The target is a Dps DNA-binding ferritin-like protein from an uncultured Caudovirales phage, or possibly one domain of it: MEQLQKAAKVAFASEFTFYLKAHFFHWNVEGINFQELHALFDTINSEVYSAIDPFAEKIRALGAYAPGSNSRFSVLSQINDETSVKPAEAMVAELLQDSDNMVKVLKRVYDMAEVAGEHGFSNFLAERMDAHRKHSWQLRATSK

The starting design is an 88-residue minibinder: QTKEERIIELFKEIIKLIKKLPKKVAKAKKEMLKMAKDIKKNVKSMSSKELLQALNKLKNKVFELLKIIPQGAQDLLDKLFEIAIEAQ

Backbone model:
Amino acid sequence: MEQLQKAAKVAFASEFTFYLKAHFFHWNVEGINFQELHALFDTINSEVYSAIDPFAEKIRALGAYAPGSNSRFSVLSQINDETSVKPAEAMVAELLQDSDNMVKVLKRVYDMAEVAGEHGFSNFLAERMDAHRKHSWQLRATSK
Amino acid sequence: QTKEERIIELFKEIIKLIKKLPKKVAKAKKEMLKMAKDIKKNVKSMSSKELLQALNKLKNKVFELLKIIPQGAQDLLDKLFEIAIEAQ
């Protein structure tokens, strides 16, 4: 249980960091493809944000406190805290790589939840993996 | 096996992975080896907060490598995930 709670906190911090980066890129994207990318990054950041509260509540249901500070997110996240505005192509490539990485991070926690018999939590994590597979598909298609 | 002993073993594993990094990232490889070896040496004298902060510095170096050597960087991140669980 303690190991599952700790892994869940890493995935939660990573989801929050991904959300913030997608939102940051939405604010700052430029170029000939601005309209499409602005809309795509908004769709992605909004979907991930909608999962933040449920994810925190799952951690609470496991019997742990959810992390809720920028410093905790930074040290726990498996997603890079991007501080630079970059060209639109690089924004797409970075979010694609991060979304693919989020699937891997969520899979690690999913496997631990299955071993622990926490099937309600593993179901939630499977839904998060599916959402990021969709984000990765759209980002990959956009990067071509 | 204690928490600290598990962390030391995980650092032995990550050091092996860093040693396998290609020549084109030799500078980063050398810096990360120093960081990983220093953390491993001092684990038993570090608080959880200090360990997570030190781990974060190593992790940030790995993030820099994702676009250069994606698979090698990902293998390191997977191991850092394991260490972050134990360090909490």

The site is mostly helical. The binder's helix 3 meets the target from Val75 to Asn80 and at Gln97, while helix 4 lies against Gln3, Lys6, Ala7, Val10 and the stretch from Asn101 to Arg108. All structures and outcomes here come from prediction, not measurement, and real binding may differ. Each step changes one binder residue in the current lead, which is the starting design to begin with.

The first step, F63L, makes the modelled interaction much weaker. Phe63, in helix 3, rests against the target's Gln78, Ile79 and Asn80, and with leucine there the binder has no reliable placement. Leucine is also hydrophobic, but probably cannot cover this loop as a broad, flat ring does.

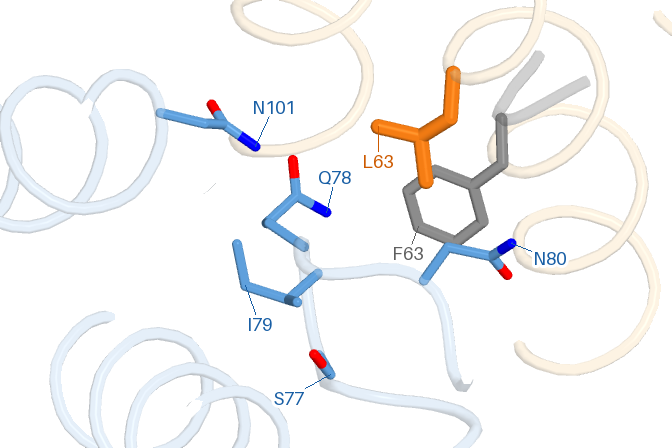
F63L beside target Gln78, Ile79 and Asn80, with the old side chain in gray, the new one in orange and target residues in blue. Each close-up shows one of several predicted models, with close polar atoms joined by dashes; the discussion ignores those that don't recur across predictions.

With Q74L, the modelled interaction weakens sharply. Gln74, in helix 4, hydrogen bonds to the target's Asn101 and leans on Lys104, whereas the variant cannot be positioned with confidence. A purely hydrocarbon side chain seems a poor match for these polar neighbors.

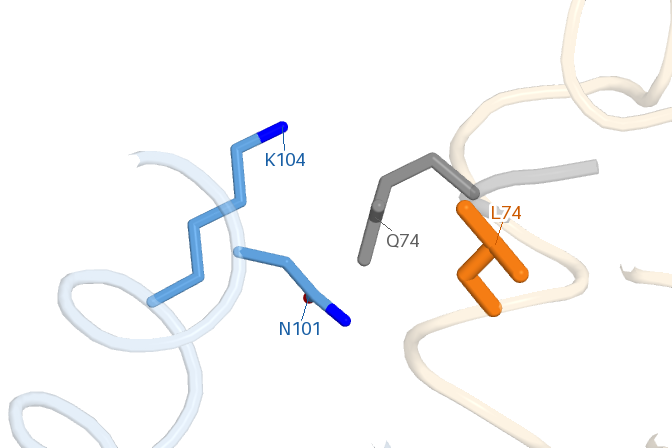
Q74L, overlaid on the earlier design's pose, near target Asn101 and Lys104.

L66A leaves the modelled interaction about the same. Leu66, in helix 3, packs against the target's Gln97 and hydrogen bonds to it through the binder's backbone. Alanine only grazes Gln97, so this contact appears to contribute little. The lead keeps leucine.

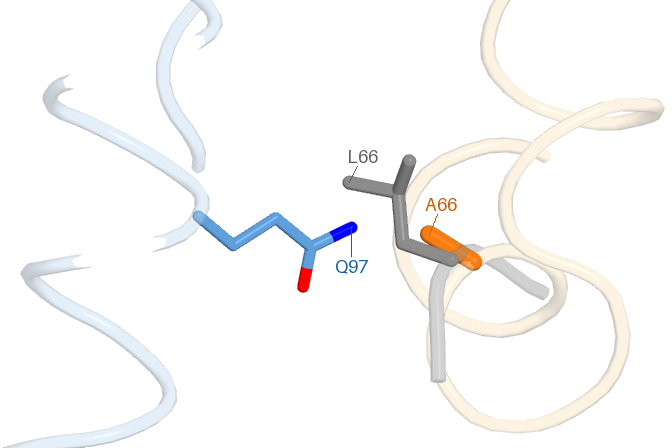
L66A next to target Gln97.

K59I gives a far weaker modelled interaction. From helix 3, Lys59 hydrogen bonds to the target's backbone at Ser74, Val75 and Ser77. A lysine's amino group suits a cluster of backbone carbonyls, while isoleucine has neither the reach nor a side-chain donor. That likely explains why no dependable pose emerges.

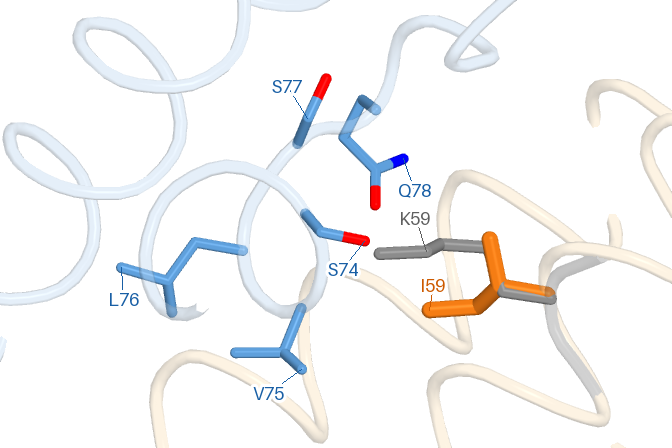
K59I, overlaid on the earlier design's pose, by target residues Ser74 to Gln78.

After I85V, the modelled interaction is stronger. Both isoleucine and valine at this helix 4 position pack against the target's Gln3, Lys6 and Ala7, so the contacts do not explain the gain. Being one carbon smaller, valine may simply fit more comfortably. This variant becomes the current lead.

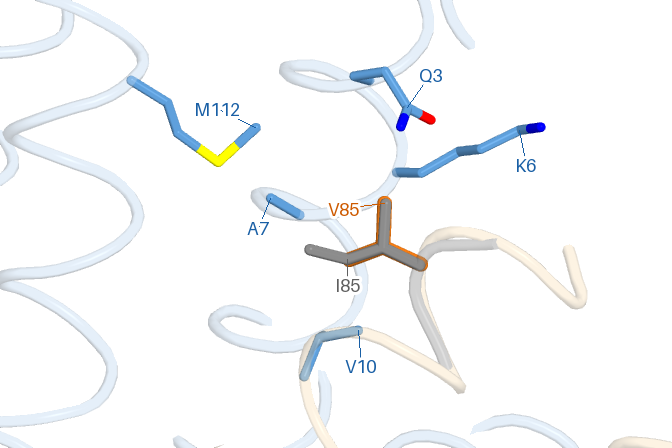
I85V facing target Gln3, Lys6 and Ala7.

E82W strengthens the modelled interaction. Glu82, in helix 4, forms a salt bridge with the target's Arg108; tryptophan instead packs against that arginine and reaches Met112. Elsewhere, the binder's Asp78 loses its backbone hydrogen bond to Arg108, and Val85 loses touch with Gln3. An indole ring pairs well with both arginine and methionine, which plausibly outweighs giving up a salt bridge. The lead now carries I85V/E82W.

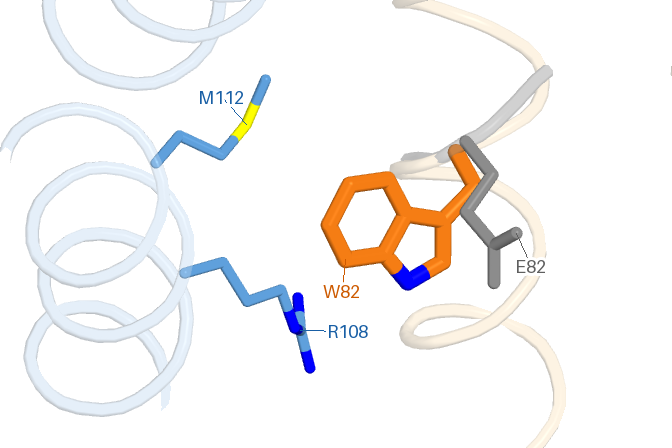
E82W with target Arg108 and Met112.

The modelled interaction becomes much weaker with F63A. Of the target residues that the phenylalanine covers, alanine keeps Asn80 and loses Gln78 and Ile79. The binder's Lys59 also shifts, trading its bonds to the backbone of Ser74 and Val75 for contacts with Gln78 and Asn80, and its Leu52 meets the target's Leu76. The ring may therefore help hold helix 3 in register as well as cover the loop.

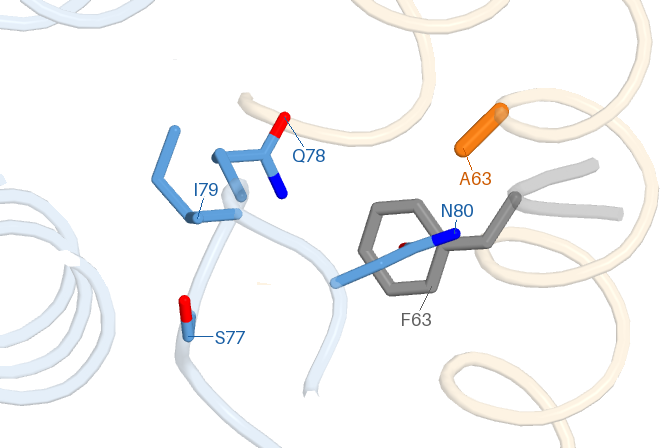
F63A against the target loop from Ser77 to Asn80.

Q88W weakens the modelled interaction substantially. Gln88, the binder's last residue, lies just beyond helix 4, where it hydrogen bonds to the backbone of the target's Lys6 and packs against Lys6 and Leu76. Tryptophan keeps the packing and extends it to Lys9 and Arg72, but loses the hydrogen bond. Touching more of the target does not seem to replace a well-placed polar contact.

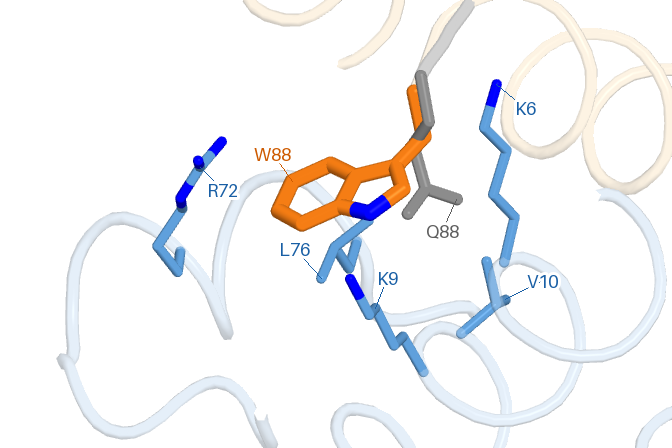
Q88W among target Lys6, Lys9, Arg72 and Leu76.

At the same position, Q88I yields a weaker modelled interaction, though the drop is smaller than with tryptophan. Isoleucine still packs against the target's Lys6 and Leu76, but its side chain cannot hydrogen bond. This points to the glutamine amide as the missing ingredient.

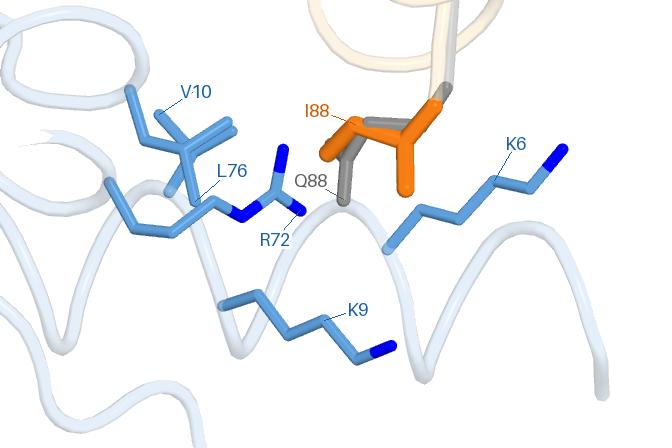
Q88I near target Lys6 and Leu76.

N56D makes no appreciable difference to the modelled interaction. Asn56, in helix 3, rests on the target's Val75, and so does the similarly shaped aspartate. The contact seems indifferent to the added negative charge, and asparagine stays.

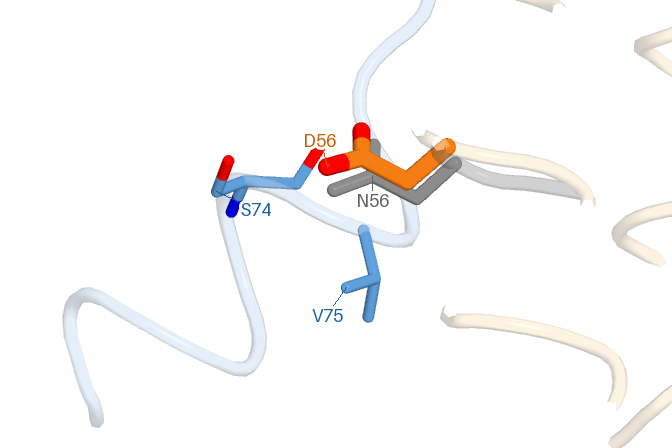
N56D beside target Ser74 and Val75.

With E86A, the modelled interaction holds roughly steady. Glu86, in helix 4, hydrogen bonds to the target's Gln3, while alanine makes no lasting contact. The binder's Lys3 also ceases to sit near the like charge of the target's Lys6. Either the hydrogen bond is worth little or the two effects offset each other. The change is not carried forward.

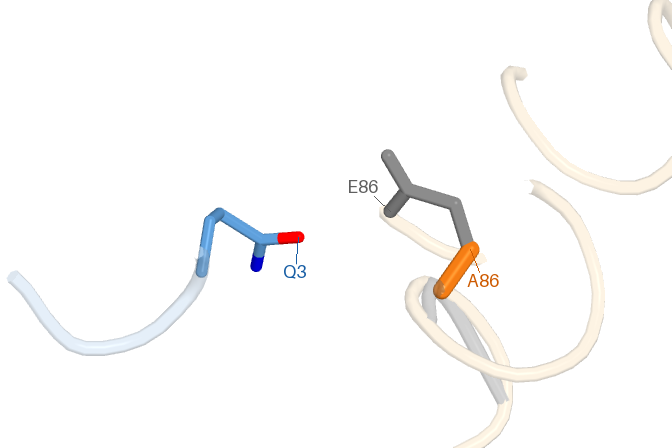
E86A near target Gln3.

Q74V leaves the modelled interaction far weaker. Valine cannot make glutamine's hydrogen bond to the target's Asn101, and the binder's placement becomes uncertain, as it does with leucine. Valine is also less at home in a helix, but the shared result suggests that this polar spot disfavors hydrophobic side chains.

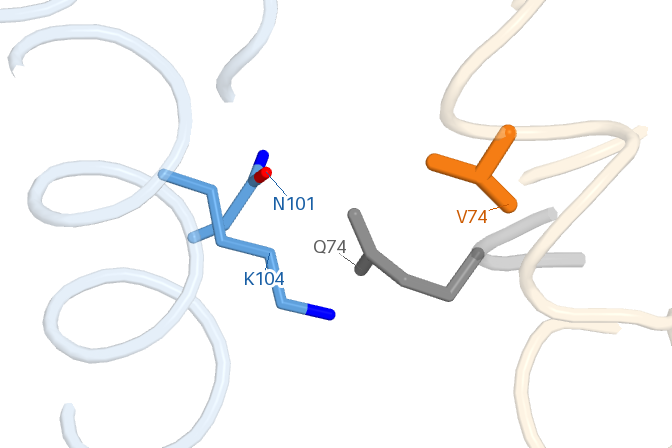
Q74V, overlaid on the earlier design's pose, by target Asn101 and Lys104.

V85A weakens the modelled interaction. In the current lead, Val85 packs against the target's Lys6 and Ala7, and alanine reaches only Lys6. Although trimming isoleucine to valine helps, trimming further probably leaves a gap over Ala7.

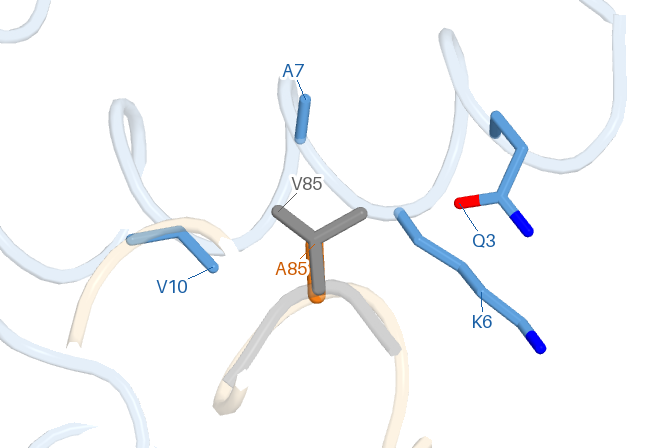
V85A opposite target Lys6 and Ala7.

The modelled interaction is much weaker with V85E. Valine's packing on the target's Lys6 and Ala7 gives way to a complex with no trustworthy pose. The nearby lysine might seem to invite a negative charge, but pressing a carboxylate against Ala7 likely costs it the surrounding water with little in return.

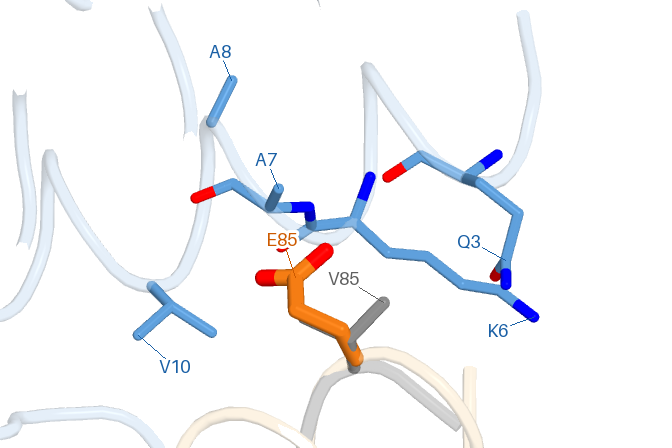
V85E, overlaid on the earlier design's pose, near target Gln3, Lys6 and Ala7.

Q88S brings a large weakening of the modelled interaction. Serine hydrogen bonds to the target's Lys6 through the binder's own backbone, but lacks glutamine's packing on Lys6 and Leu76. The binder's Asn56 also comes away from Val75. Together with the tryptophan and isoleucine results, this suggests that the position needs both length and a polar tip.

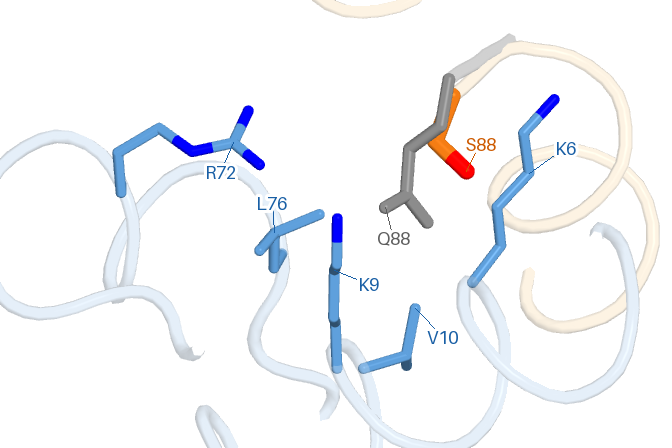
Q88S near target Lys6 and Leu76.

With F63P, the modelled interaction falls to a far weaker level. The ring that covers the target's Gln78, Ile79 and Asn80 is gone, and no convincing pose remains. Proline may also distort helix 3, though the leucine and alanine results suggest that losing the ring is damaging enough.

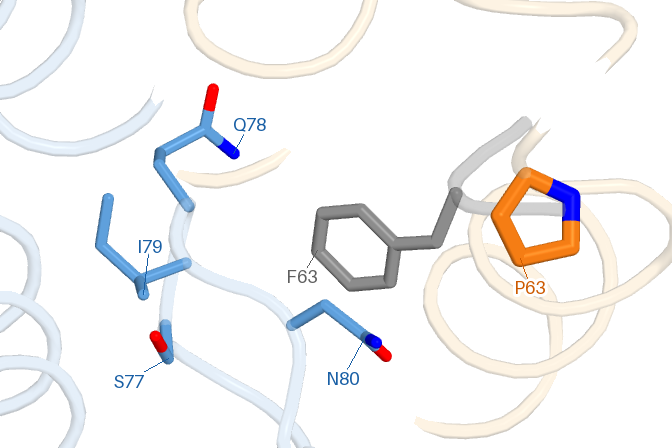
F63P, overlaid on the earlier design's pose, by target residues Ser77 to Asn80.

D78E produces a stronger modelled interaction. In the current lead, the binder's Asp78, in helix 4, packs against the target's Arg108 and forms a salt bridge with it. Glutamate keeps only the packing. Val85 regains its contact with Gln3, while Gln74 loses its hydrogen bond to Asn101, so that bond alone cannot account for glutamine's value. The contacts do not clearly explain the gain, though glutamate favors helices more than aspartate does and may seat helix 4 better. The lead becomes I85V/E82W/D78E.

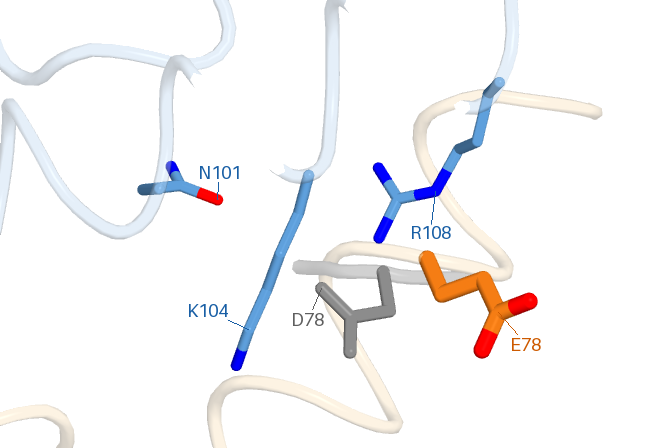
D78E with target Asn101, Lys104 and Arg108.

A84I makes the modelled interaction considerably weaker. Ala84, in helix 4, only brushes the target's Val10, which might look like room for extra packing. With isoleucine, however, the binder has no reliable pose, perhaps because the branched side chain crowds the interface or disturbs the helix.

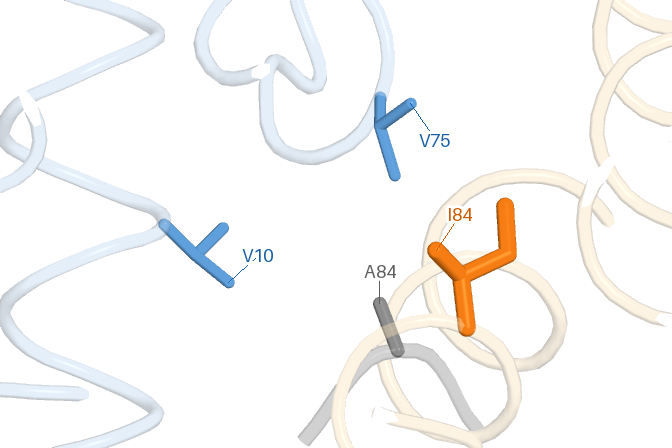
A84I near target Val10 and Val75.

Repeated on the current lead, V85A gives a much weaker modelled interaction. Valine now packs against the target's Gln3, Lys6 and Ala7, and alanine again keeps only Lys6. A new hydrogen bond from the binder's Gln88 to Arg72 does not make up the difference. The penalty is larger than before, possibly because valine has more packing to lose in this lead.

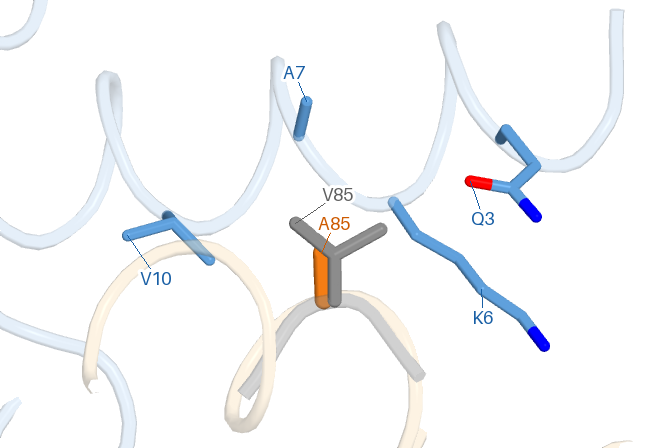
V85A facing target Gln3, Lys6 and Ala7.

The best design overall carries D78E/E82W/I85V. Its interface is predicted with confidence, and its modelled interaction is far stronger than that of the starting design.

Its sequence is: QTKEERIIELFKEIIKLIKKLPKKVAKAKKEMLKMAKDIKKNVKSMSSKELLQALNKLKNKVFELLKIIPQGAQDLLEKLFWIAVEAQ

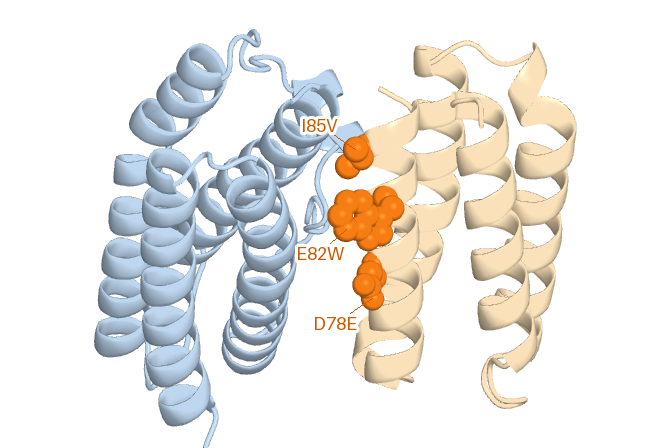
The whole final complex, with the target in pale blue, the binder in pale orange and the side chains changed by D78E/E82W/I85V as orange spheres.

Against this target, the predictions favor a binder that combines fitted packing with a few well-placed polar groups. On helix 3, they favor lysine at 59 to reach the target's backbone around Ser74 to Ser77, and phenylalanine at 63 to cover the loop from Gln78 to Asn80. On helix 4, they favor glutamine at 74 by Asn101 and Lys104, glutamate at 78 against Arg108, tryptophan at 82 across Arg108 and Met112, and a modest hydrophobic side chain, valine, at 85 over Lys6 and Ala7. Glutamine at 88 supplies both packing and a bond to the backbone of Lys6. The binder's Phe81 packs broadly between the target's Ala7, Val10, Gln78, Val105, Arg108 and Val109, but it is never changed, so its importance is untested.

Binder positions 56, 66 and 86 each tolerate the one change tried. The predictions disfavor aliphatic replacements at 59 and 74, loss of the ring at 63, added bulk at 84, alanine or a negative charge at 85, and a bulky, nonpolar or short side chain at 88. Around the target's Arg108, they favor close packing even when a salt bridge is given up.